Student: How does an antibody grip a helical surface where hydrophobic side chains lie among charges of both signs? That is the problem posed by this bacterial IS5 family transposase.

The target sequence, possibly a single domain: MLIDCYQPEDVFARVPEVAAQTDPVLKQLDGLLDDDDLYQHVRGDLGKRYRWTLVHGRHSTPVEVILRMLICKHLYQWSFQETEERVKDSLVLRWFCRVYA

The starting Fv: VH: EVQLQQSGAELVRPGASVKLSCKASGYTFTEYNMHWVKQTPVHGLEWIGAIYPYYGRTVYNQKFKGKATLTADISSTTAYMELRSLTSEDSAVYFCISASELGYDEYWGQGTTLTVSS VL: DIVMTQSPSSLAVSAGEKVTLSCKSSQSVFFSLFGIIFLAWYQQKPGLSPTLLIYWASIRYSGVPDRFTGSGSGTDFTLTITSVQAEDLAVYYCKQSYSDPTFGGGTKLEIK

Tutor: It has to cover greasy patches while finding partners for the polar groups it buries. All structures and binding changes here are computed, and none is confirmed by measurement. Numbering is sequential along each chain; antibody residues are marked heavy or light, and the rest are the target's. Each variant is compared with the parent, the best design so far.

Student: What does heavy E31D do in CDR-H1?

Tutor: Predicted binding is essentially unchanged, so the parent stays. Glutamate forms a salt bridge with target R49, whereas the shorter aspartate makes a backbone hydrogen bond to it. Heavy Y54 also settles against R49, perhaps compensating.

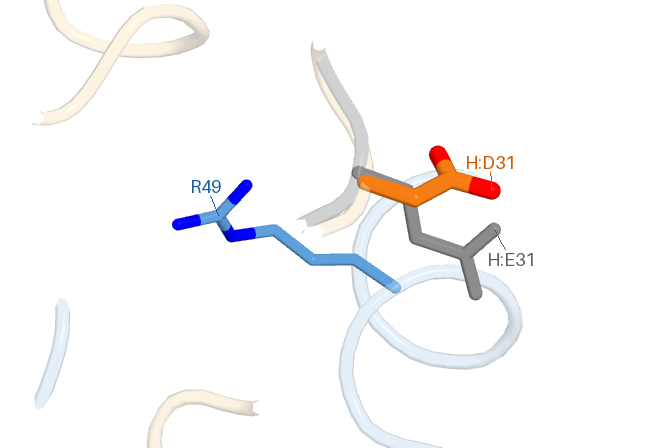
Heavy E31D near target R49, with the old binder laid onto the new pose, the old side chain gray, the new orange and the target blue. In every panel, a dashed line is a polar contact in that particular model; only those that persist from model to model count as bonds in the text.

Student: And light Y55S, in the framework?

Tutor: It ranks about level and is not kept. Neither tyrosine nor serine touches the target consistently, which probably explains why the ring is dispensable.

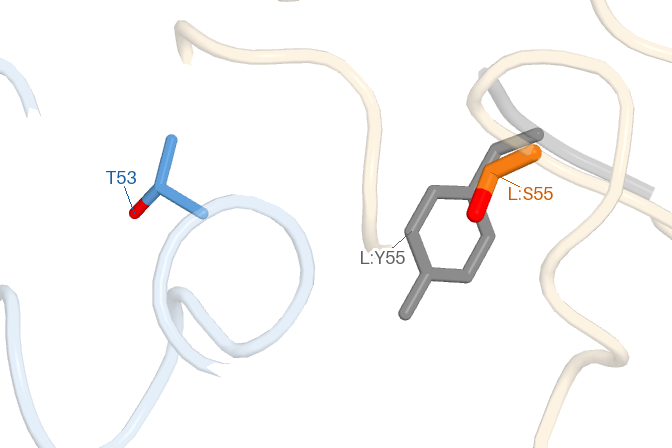
Light Y55S with target T53.

Student: What about heavy Y104E in CDR-H3 with light Y98V in CDR-L3?

Tutor: The predicted effect is neutral, and the parent stands. Heavy Y104 rests on and hydrogen-bonds to R49, while glutamate only grazes Y50. Light V98 retains the backbone bonds to F80 and Q81 and still leans on Q81, but loses the F80 packing and E84 hydrogen bond. New contacts, including light S32 with K88, may offset this.

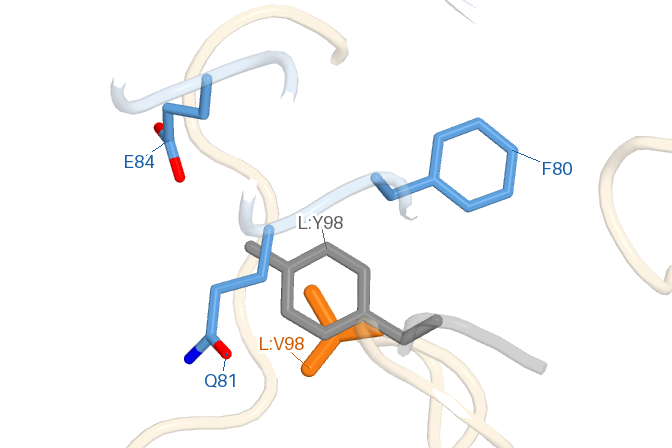
Light Y98V with target F80, Q81 and E84.

Student: Does light G35D in CDR-L1 matter?

Tutor: Predicted binding hardly moves, so glycine stays. Both residues merely brush R58, and the added carboxylate forms no salt bridge.

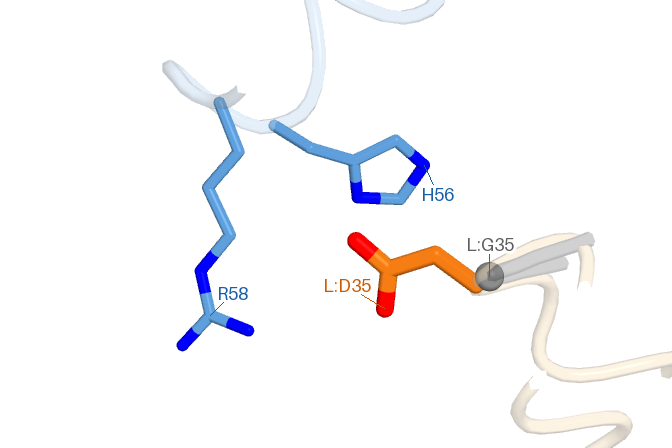
Light G35D with target H56 and R58.

Student: How does heavy E31Q fare with light Y98H?

Tutor: The pair is predicted to bind more weakly. Neutral glutamine gives up the R49 salt bridge, while histidine reproduces tyrosine's contacts with F80, Q81 and E84. That points toward the lost charge, though neither mutation is tested alone.

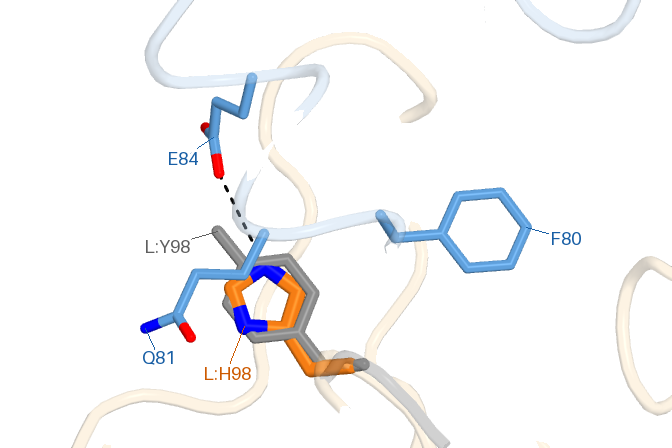
Light Y98H with target F80, Q81 and E84.

Student: And heavy E101R, in CDR-H3, with light Y98T?

Tutor: This variant ranks far lower. In the parent, heavy E101 pairs with K73 and lies against L70 and F80. Arginine could repel that lysine, but the variant cannot be placed reliably on the target, and threonine may contribute too.

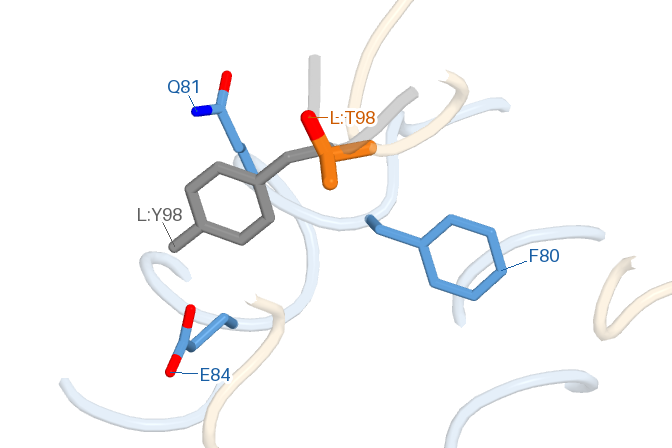
Light Y98T with target F80, Q81 and E84.

Student: What happens with light Y98S alone?

Tutor: It is predicted to diminish binding. The backbone bonds survive, but packing against F80 and Q81 disappears, along with this residue's bond to E84. Valine keeps the Q81 packing, so some bulk may matter, although that variant carries a second mutation.

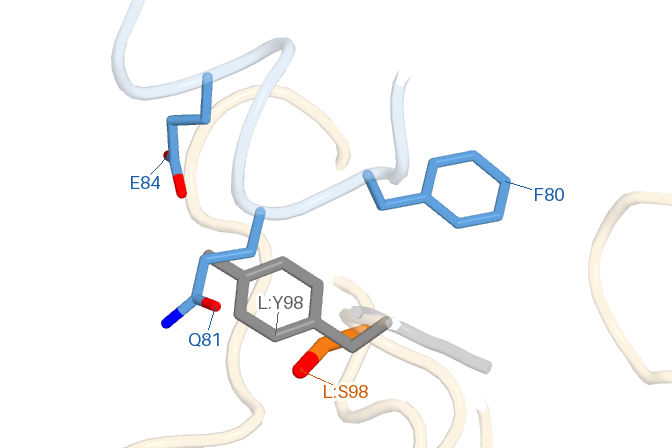
Light Y98S with target F80, Q81 and E84.

Student: Suppose heavy E31D is combined with heavy E106D in CDR-H3?

Tutor: Predicted binding is improved, and this becomes the parent. Heavy D31 trades the salt bridge for glancing contact with K48 and R49, while heavy 106 has no stable target contact as either acid. Elsewhere, heavy Y54 gains packing on L46 and R49, and heavy Y55 hydrogen-bonds to Y50. Since heavy E31D alone is neutral, heavy E106D or the combination seems responsible, perhaps by adjusting how the loops sit.

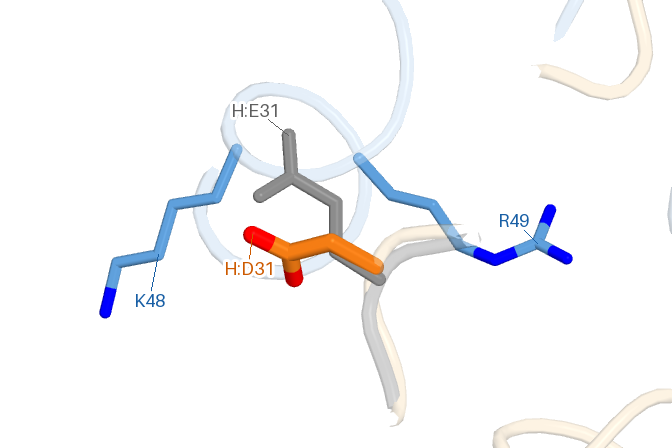
Heavy E31D with target K48 and R49, the old binder overlaid on the new pose.

Student: From that parent, what does heavy Y55L do in CDR-H2?

Tutor: The predicted effect is negative. Leucine still meets H74, but lacks tyrosine's R49 packing and hydrogen bond to Y50. Neighboring heavy Y54 also loses its packing, so hydrophobicity alone appears insufficient here.

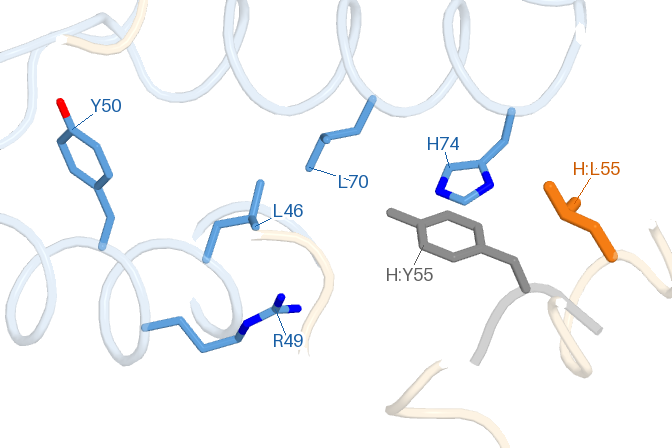
Heavy Y55L with target L46, R49, Y50, L70 and H74.

Student: And light W56L, in CDR-L2?

Tutor: Predicted binding is sharply reduced. In this parent, the broad indole covers L54, V55 and R58, whereas leucine only skims W52. Heavy L102 and heavy Y104 pick up contacts with W52, but these apparently cannot replace what is lost.

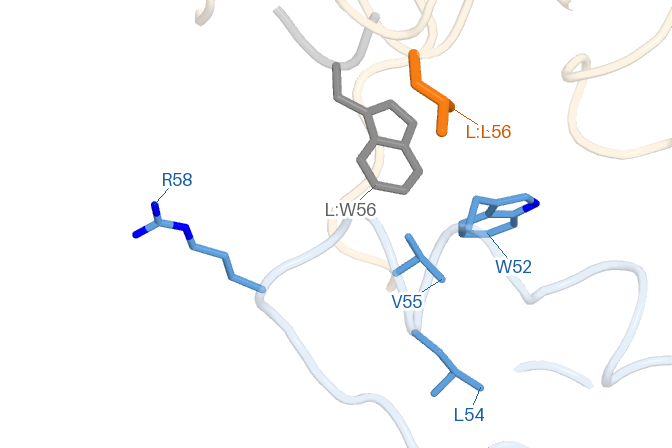
Light W56L with target W52, L54, V55 and R58.

Student: What about heavy D31N?

Tutor: It ranks lower. Asparagine actually packs against R49, which aspartate scarcely reaches, but heavy Y54 loses its packing and heavy Y55 its bond to Y50. As the glutamine variant also suggests, negative charge may help near K48 and R49, here even without a salt bridge.

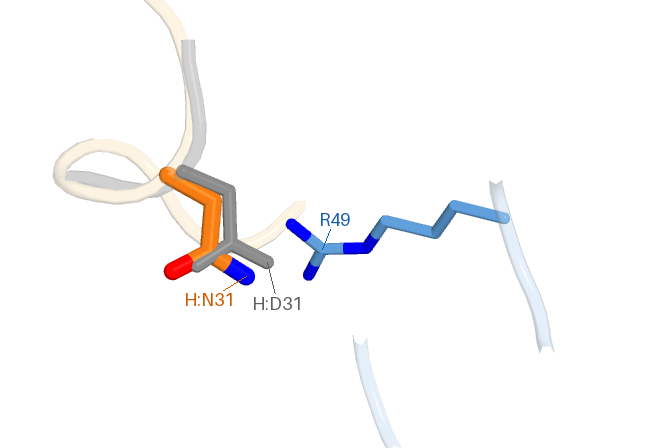
Heavy D31N with target R49, the old binder overlaid on the new pose.

Student: How about heavy Y32G in CDR-H1 with light S99G in CDR-L3?

Tutor: Together they are predicted to diminish binding. Heavy 32 loses its faint contact with R51, light 99 goes from packing against Q81 to brushing it and S79, and the antibody shifts. Glycines may loosen the loops, but their separate effects are unknown.

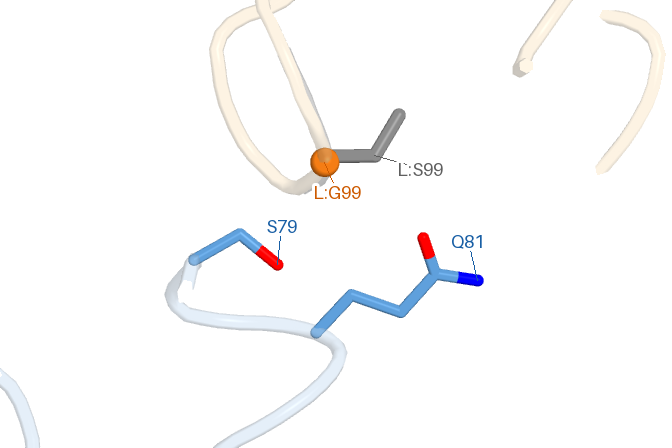
Light S99G with target S79 and Q81.

Student: What do light F34W and light F38Y do in CDR-L1?

Tutor: That variant is predicted to bind more weakly. Tryptophan keeps phenylalanine's contacts with I66, M69 and L70 and extends to F80, T83 and E84. However, light Y38 leaves F80, and the heavy chain loses hydrogen bonds to Y50. A larger footprint at one position may cost fit elsewhere, though either mutation could be responsible.

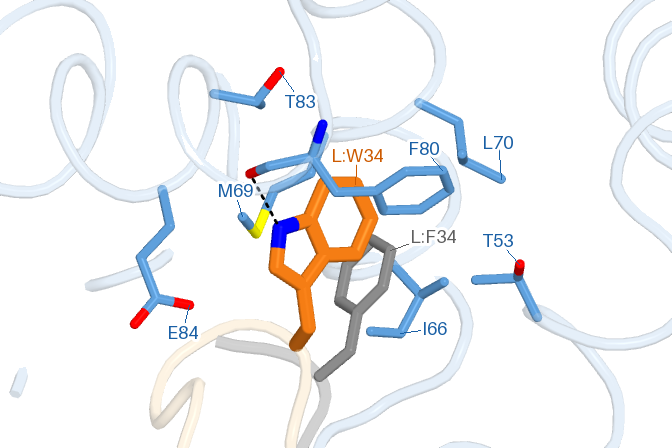
Light F34W with target T53, I66, M69, L70, F80, T83 and E84.

Student: And light F31H, in the same loop?

Tutor: It is predicted to boost binding and joins the parent. Histidine gives up M69, remains against F80 and E84, and adds a hydrogen bond to the F80 backbone. A ring that both packs and hydrogen-bonds plausibly suits this partly polar spot. Other contacts change too: light L33 gains K88, while light Y98 loses its backbone bond to F80.

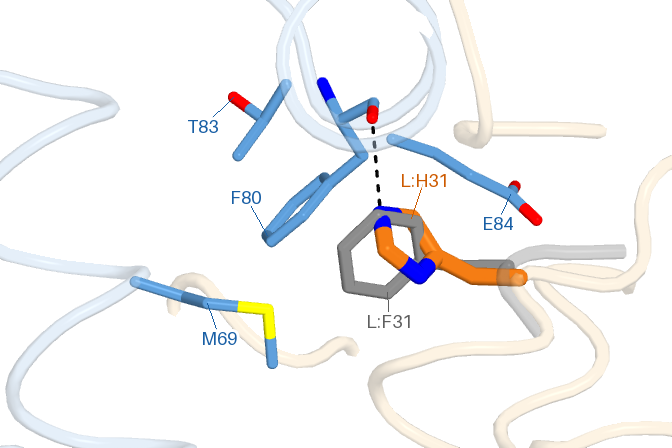
Light F31H with target M69, F80, T83 and E84.

Student: What follows from heavy Y54E in CDR-H2 with heavy E101W?

Tutor: The predicted effect is strongly negative. In this parent, heavy E101 forms salt bridges with R49 and K73 and hydrogen bonds with Y50 and H74; tryptophan merely rests on L70. Heavy Y54 bonds to D45 and lies on L46 and R49, while its replacement finds no lasting partner. The pose shifts, and both losses probably contribute.

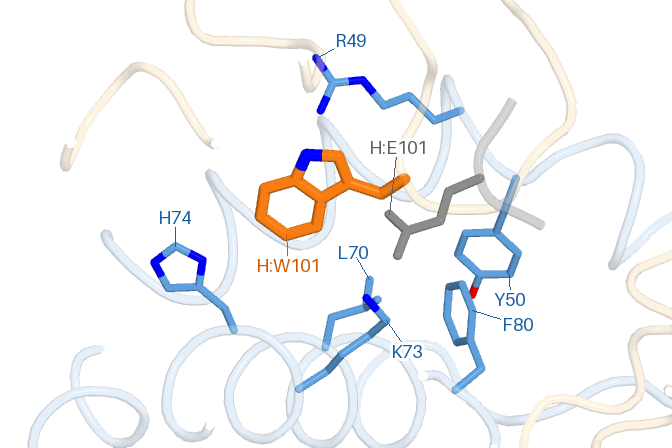
Heavy E101W with target R49, Y50, L70, K73, H74 and F80.

Student: And heavy L102I in CDR-H3 with light W56T?

Tutor: The pair ranks much lower. Isoleucine keeps Y50 and F80 while exchanging V55 for W52, but threonine abandons L54, V55 and R58. Given light W56L, losing the indole is the likelier cause, although this variant does not isolate it.

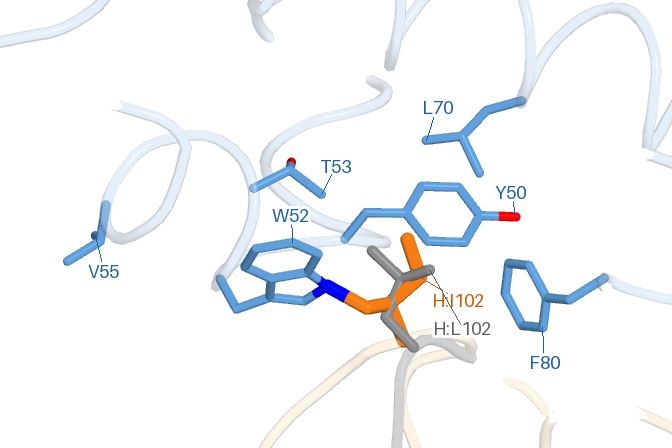
Heavy L102I with target Y50, W52, T53, V55, L70 and F80.

Student: What does heavy Y55F do?

Tutor: Predicted binding is reduced. The ring still sits on H74, but without the hydroxyl it cannot hydrogen-bond to Y50. Leucine loses the same bond, which supports the inference that the hydroxyl matters.

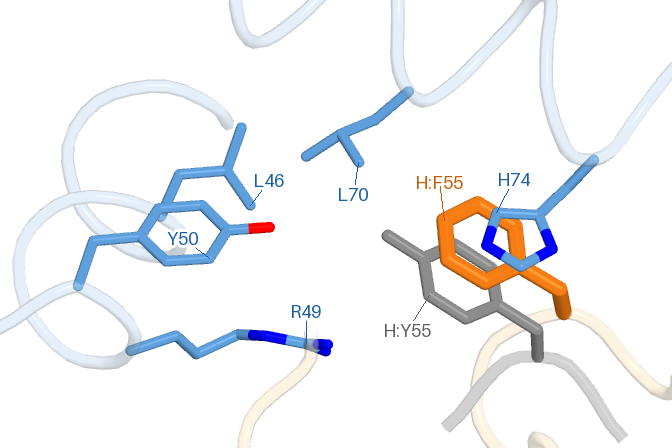
Heavy Y55F with target L46, R49, Y50, L70 and H74.

Student: Which design comes out best?

Tutor: The one carrying heavy E31D, heavy E106D and light F31H. It is predicted to bind far more tightly than the start, with moderate confidence in the modelled interface.

Its sequence: VH: EVQLQQSGAELVRPGASVKLSCKASGYTFTDYNMHWVKQTPVHGLEWIGAIYPYYGRTVYNQKFKGKATLTADISSTTAYMELRSLTSEDSAVYFCISASELGYDDYWGQGTTLTVSS VL: DIVMTQSPSSLAVSAGEKVTLSCKSSQSVFHSLFGIIFLAWYQQKPGLSPTLLIYWASIRYSGVPDRFTGSGSGTDFTLTITSVQAEDLAVYYCKQSYSDPTFGGGTKLEIK

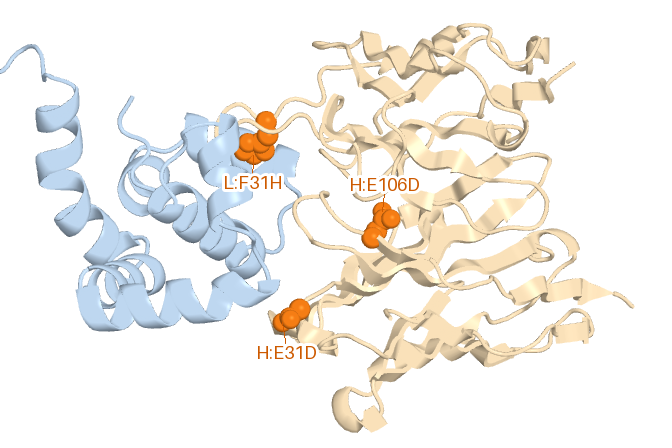
The final complex, with the target pale blue, the antibody pale orange and the mutated side chains as orange spheres.

Student: So what does this target want from a binder?

Tutor: The predictions favor acids facing its basic patch: glutamate at heavy 101, bridging R49 and K73, and aspartate at heavy 31, accompanied by heavy D106. They favor rings that also hydrogen-bond, namely tyrosine at heavy 55, histidine at light 31 and, less certainly, tyrosine at heavy 54. Light 56 prefers tryptophan across L54, V55 and R58. Hydrophobic residues at heavy 102 and light 34 and 38 surround F80, while light 98 appears to need enough bulk to meet Q81.

They argue against shrinking light W56, placing serine at light 98, removing the heavy Y55 hydroxyl or neutralizing heavy 31. On the weaker evidence of paired mutations, they also disfavor arginine or tryptophan at heavy 101, glycines at heavy 32 and light 99, and enlarging light 34 and 38 together.